# Designing a minibinder against a SpoVT-AbrB domain-containing protein

The target was a SpoVT-AbrB domain-containing protein from Chloroflexota.

Target sequence: MPFKIAESIPKFYGSVTVGERGQIAIPAEARRELDISPSDKLLAFGNIDAKALMFVKVEFMAEFLSAVQALIPHFEQALKTDVSESEKPAVEK

Starting binder sequence: SEERKKILSVYHFWKNFGGPPPVKYVLEEVKKLFKGKDKEAQEKFIKSLEKELEKSLPKLAKKIEEKAKKKGISPFDLIQEIFEEILEKLQ

In silico complex, binder last:
Amino acid sequence: MPFKIAESIPKFYGSVTVGERGQIAIPAEARRELDISPSDKLLAFGNIDAKALMFVKVEFMAEFLSAVQALIPHFEQALKTDVSESEKPAVEK
Amino acid sequence: SEERKKILSVYHFWKNFGGPPPVKYVLEEVKKLFKGKDKEAQEKFIKSLEKELEKSLPKLAKKIEEKAKKKGISPFDLIQEIFEEILEKLQ
Repeated sequence: MPFKIAESIPKFYGSVTVGERGQIAIPAEARRELDISPSDKLLAFGNIDAKALMFVKVEFMAEFLSAVQALIPHFEQALKTDVSESEKPAVEK
Repeated sequence: SEERKKILSVYHFWKNFGGPPPVKYVLEEVKKLFKGKDKEAQEKFIKSLEKELEKSLPKLAKKIEEKAKKKGISPFDLIQEIFEEILEKLQ
């Protein structure tokens, strides 16, 4: 089984129908694979231009924000390197 | 690596939704998960994280905007270049 390929590709879980009160059922396979249980809370994020929603487990968002915090020094280092290189304009030839 | 996976998650979120995440709103929802005797300590930790991110992210955004303008590219393109550099270094 080519599990490497499946892990690299977004997973399609089928379609869902929106009910009269705006509800949807999360596909059973998605609930199993993403460990989504009854009473779990999800945060909804929207991309209005793409008309798309993304739902994320609240527990994941705490880890996500910690990752954002950890990224800041990496970004600052990358910006300093580029700034230092641009401060020394070499002969372009 | 676990660090690379976490950074990939941030990169994918940014590519789909652009800009910084809504830190305050997200952390308010995270705080609602805290219950029991540790609730107050956990809420203080989350508030500290919020304060640090709200201080640091605007400063970083300004540096990115200034650098992108100097390079003649969009801030989006500069952020993408930096993510790719970080991910290469982390394998």

All structures and binding changes described here came from computational prediction, not from experiment.

## The binder's third and fourth helices

The first variant, Leu53→Asn with Ile86→Lys, was predicted to bind worse than the starting design. In the binder, Leu53 of helix 3 had rested against target Leu65 and Gln69, and Ile86 of helix 4 against target Leu71, His74 and Phe75. Polar replacements probably suited these largely nonpolar surfaces poorly, but the variant could not be placed reliably on the target.

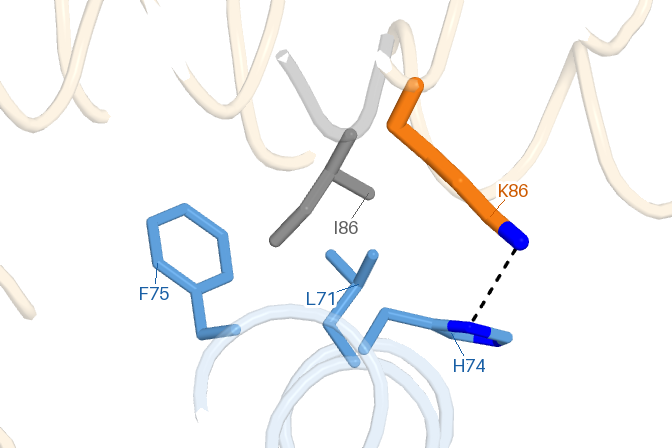
Ile86→Lys is shown with the old side chain in gray, the new one in orange, and target Leu71, His74 and Phe75 in blue. Throughout, dashed lines are the polar contacts of just the one model drawn; the description keeps to bonds found in a majority of the models.

Leu60→Asn with Leu78→Arg also weakened predicted binding. Binder Leu60 had lain against target Phe75, while Leu78 only grazed target Leu79 and Asp82. Loss of hydrophobic cover for the aromatic ring is a plausible cause, although the new complex was too uncertain to interpret.

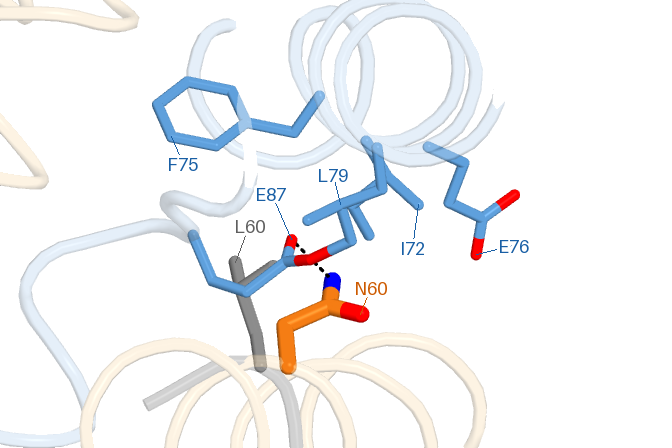
Leu60→Asn is shown near target Ile72, Phe75, Glu76 and Leu79.

Glu52→Ala left predicted binding essentially unchanged. This helix 3 position lost its hydrogen bond to target Gln69 but still touched that residue, suggesting that the bond contributed little.

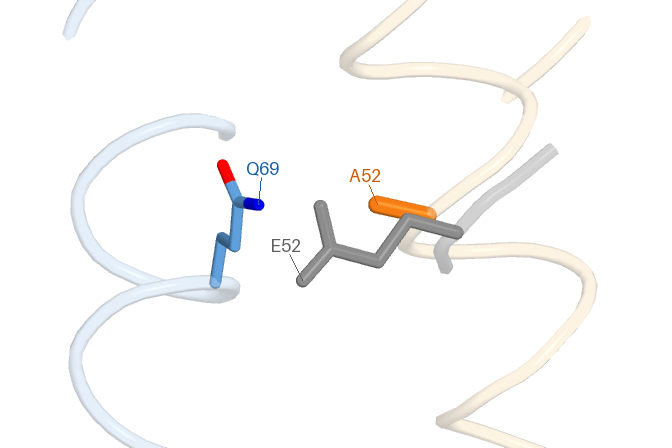
Glu52→Ala appears beside target Gln69.

## The first two helices and the hydrophobic face

Pro20→Phe with Leu27→Phe was predicted to bind about as well as the starting design. In the loop after helix 1, Phe20 brushed target Phe64, where proline had made no lasting contact. In helix 2, Phe27 met target Leu65 as leucine had. The binder shifted, gaining some contacts and losing others.

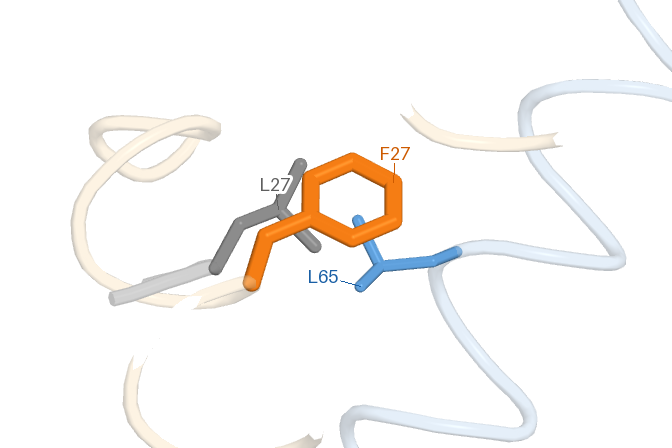
Leu27→Phe is drawn with target Leu65.

Phe13→Trp with Glu52→Leu likewise made little difference to predicted binding. In helix 1, Trp13 kept the contacts with target Phe45, Met54 and Phe64 and added Met61. Binder Leu52 traded its hydrogen bond for contacts with target Val68 and Ile72. Any gains may have been offset as the binder moved and its Leu27 and Leu53 left target Leu65.

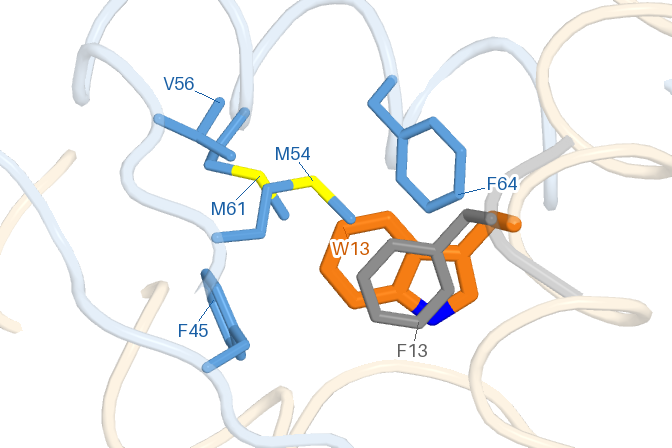
Phe13→Trp is shown among target Phe45, Met54, Val56, Met61 and Phe64.

Phe13→Ile with Phe83→Tyr was expected to reduce affinity. Binder Ile13 touched target Met54 and Phe60 but no longer reached target Phe45 or Phe64. In helix 4, Tyr83 retained the contacts with target Leu71 and Phe75. The lost aromatic contacts offer one explanation, though burying the tyrosine hydroxyl could also have been costly.

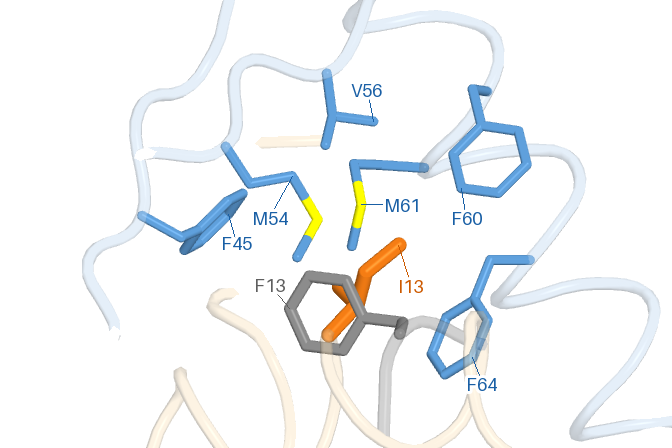
Phe13→Ile appears with target Phe45, Met54, Phe60 and Phe64.

## Along the target's helical surface

With Lys67→Arg, predicted binding stayed about the same. The helix 3 lysine had contacted target Leu79, Asp82 and Val83, whereas arginine engaged only Leu79 and hydrogen-bonded to its backbone. A salt bridge from binder Lys63 to target Glu76 disappeared, perhaps cancelling the benefit. The starting design remained the running best.

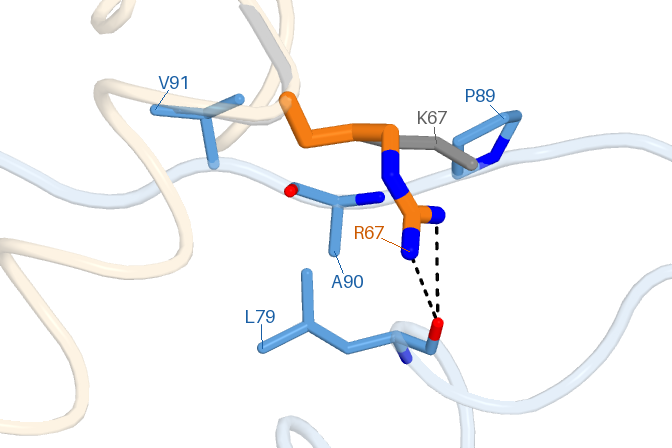
Lys67→Arg is shown near target Leu79, Pro89, Ala90 and Val91, with the old binder superimposed on the new pose.

Val23→Phe with Ile82→Leu improved predicted binding, and this variant became the running best. In helix 2, valine had scarcely reached target Leu65, but the larger ring settled against both Leu65 and Val68. Binder Leu82 kept the same target partners as isoleucine: Phe75, Ala78 and Leu79. Elsewhere, the binder gained contacts with target Met61 and His74 and lost those with Gly46 and Asn47. Better hydrophobic filling at position 23 is a reasonable inference, but neither change was tested alone.

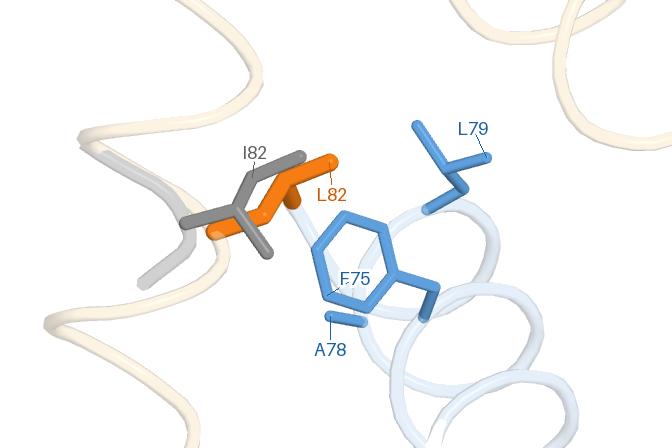
Ile82→Leu is drawn beside target Phe75, Ala78 and Leu79.

Adding Glu85→Gln had no clear effect on predicted binding. It removed a negative charge on helix 4 near target Asp82, leaving glancing contacts with that residue and target Ala78 and Thr81. The apparent repulsion was therefore probably minor.

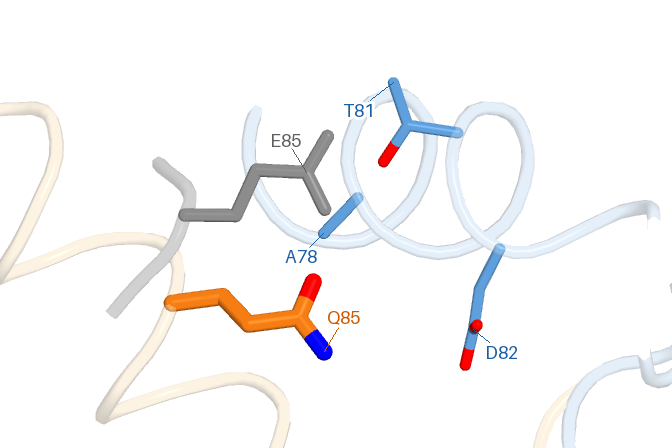
Glu85→Gln appears near target Ala78, Thr81 and Asp82.

Val10→Thr with Glu29→Phe was predicted to bind far worse. Binder Val10 had nestled among target Phe64, Ala67 and Val68, while Glu29 had touched target Leu43 and formed a salt bridge with target Lys41. No dependable binding arrangement emerged. A hydroxyl in a nonpolar site, the missing charge pair, or both could have been responsible.

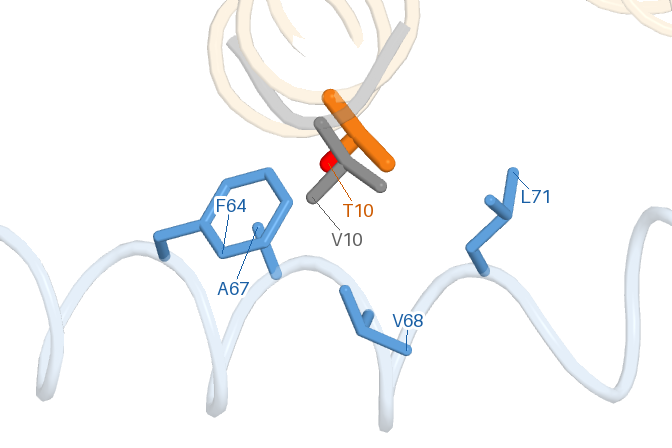
Val10→Thr is shown with target Phe64, Ala67, Val68 and Leu71.

Predicted binding was effectively unchanged by Leu57→Val. The shorter helix 3 side chain only skimmed target Ile72, which leucine had contacted more fully, so close contact here seemed dispensable.

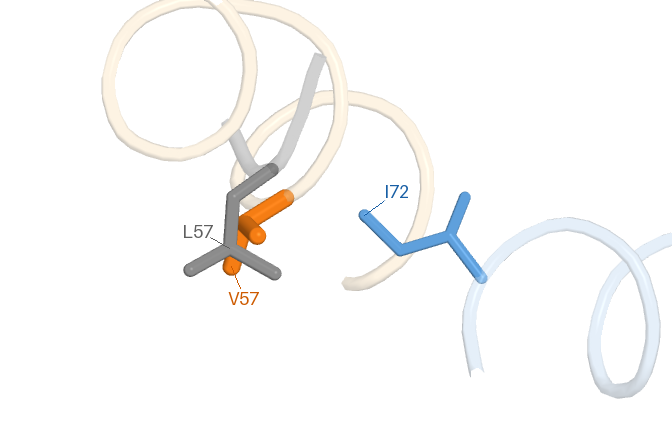
Leu57→Val is drawn next to target Ile72.

Glu52→Val with Phe83→Trp reduced predicted binding. Binder Val52 stayed against target Gln69 but lost target Ile72. Trp83 still met target Leu71 and Phe75, yet binder Ile7 and Leu90 both parted from target His74. The bulkier ring may have displaced its neighbours, though its effect was not isolated.

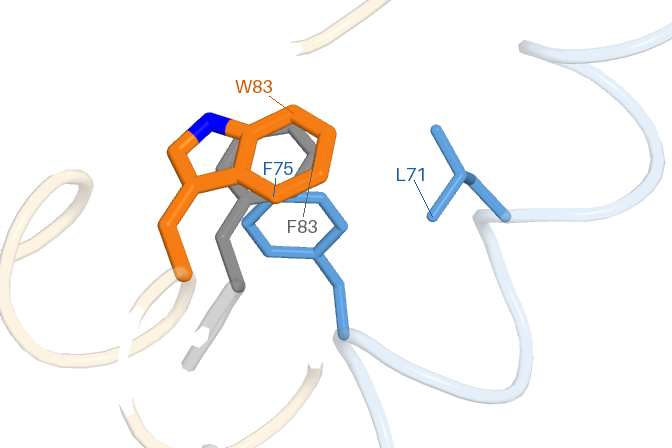
Phe83→Trp appears beside target Leu71 and Phe75.

## The aromatic pocket and its neighbouring loop

Phe17→Leu with Ile86→Thr was predicted to bind better, and both changes joined the running best. In helix 1, Leu17 preserved the contacts with Phe45 and Met54 on the target's strands. Binder Thr86 kept target His74 but released Phe75. Meanwhile, binder Phe13 gained target Phe60, and binder Phe23 gained target Phe64. Since neither changed residue acquired a partner, the benefit may have come from closer seating of these other rings.

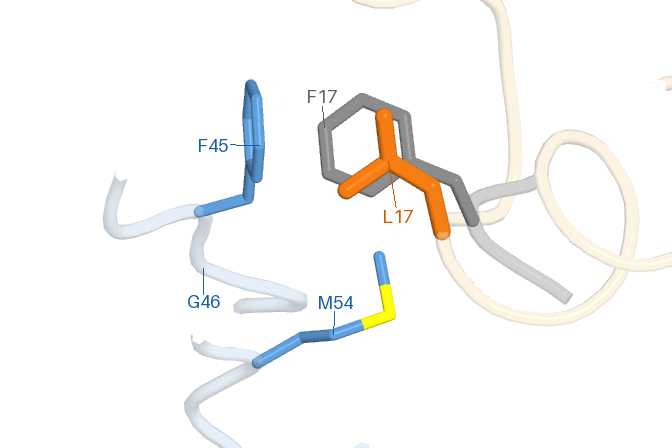
Phe17→Leu is shown with target Phe45, Gly46 and Met54.

Phe13→Gln with Pro75→Phe made predicted binding much weaker. Binder Phe13 had occupied a pocket lined by target Phe45, Met54, Val56, Phe60, Met61 and Phe64, of which glutamine retained only Phe64. Binder position 75, in helix 4, had no persistent target contact before or after. Emptying the pocket was the likelier cause, although replacing proline might have affected the binder's fold.

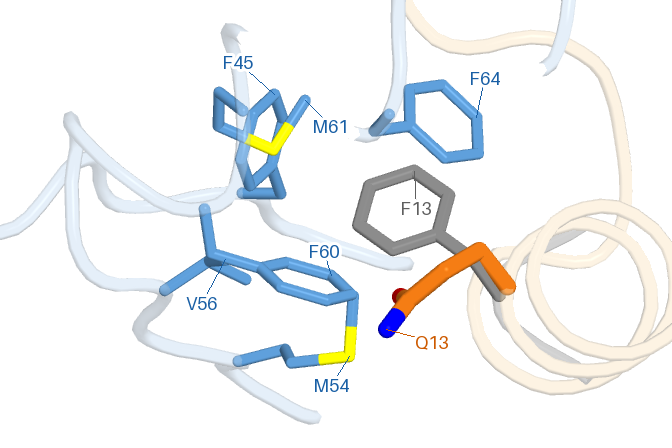
Phe13→Gln appears among target Phe45, Met54, Val56, Phe60, Met61 and Phe64.

Pro20→Phe, this time alone, was expected to enhance affinity and was carried into the running best. The loop had lacked a stable target contact at this position, and the ring now lightly touched target Phe64 and Leu71. Such faint contacts do not fully explain the gain. Its earlier neutral showing could have reflected either the accompanying Leu27→Phe or the different background.

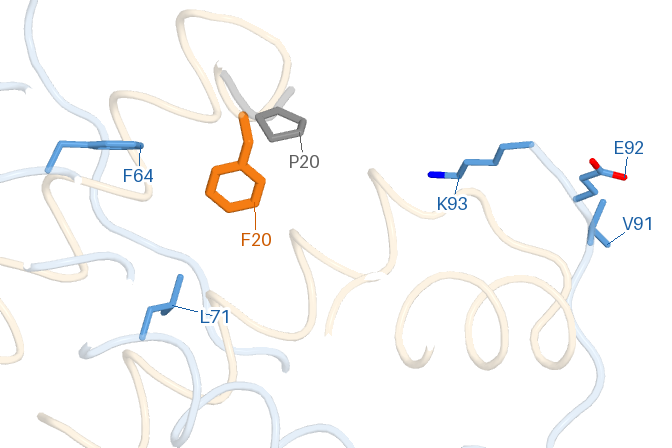
Pro20→Phe is drawn near target Phe64 and Leu71.

## The rim and core of the interface

Phe34→Tyr with Phe45→His gave predicted binding similar to that of the running best. In helix 2, Tyr34 made fuller contact with target Ala62, whereas in helix 3, His45 largely withdrew from target Ser66. These and other scattered gains and losses may have balanced.

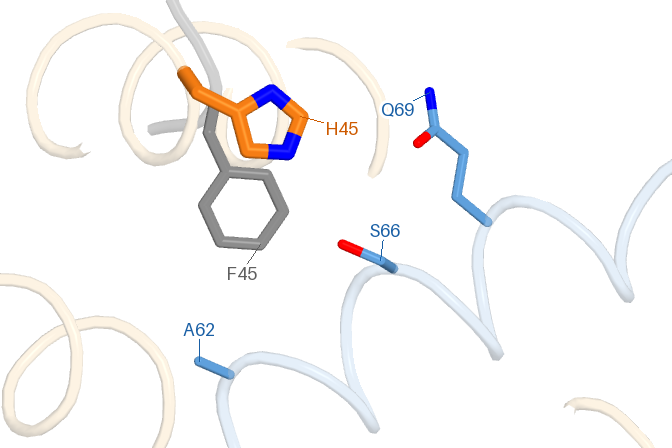
The binder's Phe45→His is shown with target Ala62, Ser66 and Gln69.

Predicted binding was reduced by Phe13→Val with Glu85→Ile. Binder Val13 still reached target Met54, Phe60 and Phe64, but not Phe45, Val56 or Met61. Binder Ile85 lay against target Ala78 and Asp82 without the former charge repulsion. As with isoleucine at position 13, the result suggested that a smaller hydrophobic side chain underfilled the pocket.

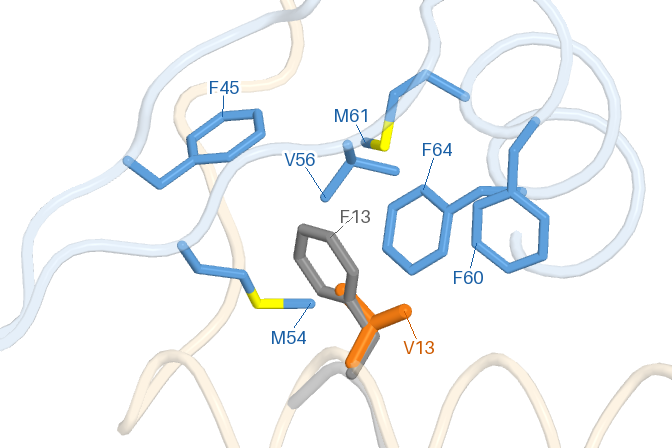
Phe13→Val appears among target Phe45, Met54, Val56, Phe60, Met61 and Phe64.

The variant carrying Tyr11→Thr and Phe45→Ile was predicted to bind worse. Binder Tyr11, in helix 1, had contacted target Ile5, and binder Phe45 had contacted target Ser66. Neither smaller replacement held its partner. Helix 4 also lost its contacts with target Phe3 and Ile5, so the tyrosine may have helped position that target loop.

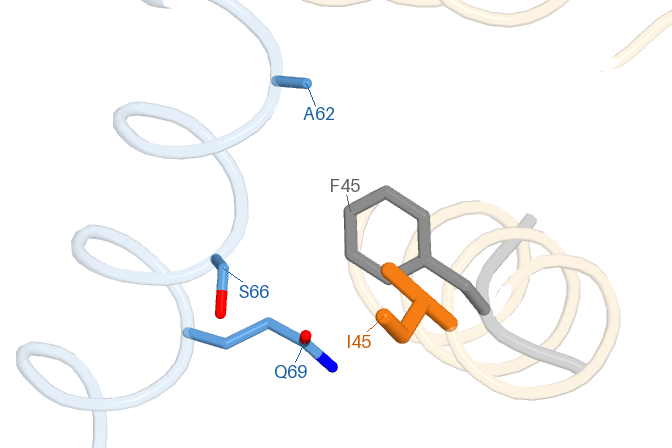
The binder's Phe45→Ile is drawn with target Ala62, Ser66 and Gln69.

## The interface as a whole

The best design overall combined Phe17→Leu, Pro20→Phe, Val23→Phe, Ile82→Leu and Ile86→Thr. It was predicted to bind far better than the starting design, and its interface was modelled with confidence.

Final binder sequence: SEERKKILSVYHFWKNLGGFPPFKYVLEEVKKLFKGKDKEAQEKFIKSLEKELEKSLPKLAKKIEEKAKKKGISPFDLIQELFEETLEKLQ

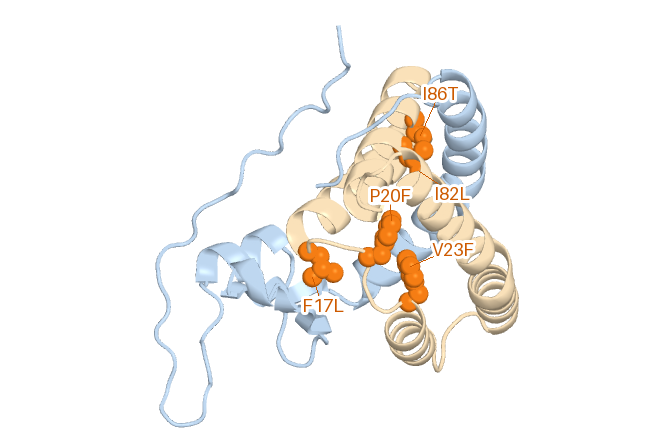
The final complex is shown with the target in pale blue, the binder in pale orange and the changed side chains as orange spheres.

The predictions favored broad hydrophobic coverage, anchored by an aromatic residue at binder position 13 between the target's strands and helical surface. They also favored phenylalanine at positions 20 and 23, near target Phe64, and leucine at 17 and 82, although only Phe20 was tested alone. Binder Val10 covered target Phe64, Ala67 and Val68, while binder Leu60, Leu82 and Phe83 surrounded target Phe75. At the edges, the best design retained binder Tyr11, Glu29 and Phe45 and accommodated a small polar threonine at 86.

The changes to avoid, all inferred from paired substitutions, were a smaller or polar residue at binder position 13, polar residues at 10, 53 or 60, lysine at 86, larger rings at 83, and loss of the aromatics at 11 and 45. Adjusting polar interactions at 52, 67 or 85 alone brought no predicted gain. Above all, the predictions favored nonpolar side chains sized to fit the target's hydrophobic face.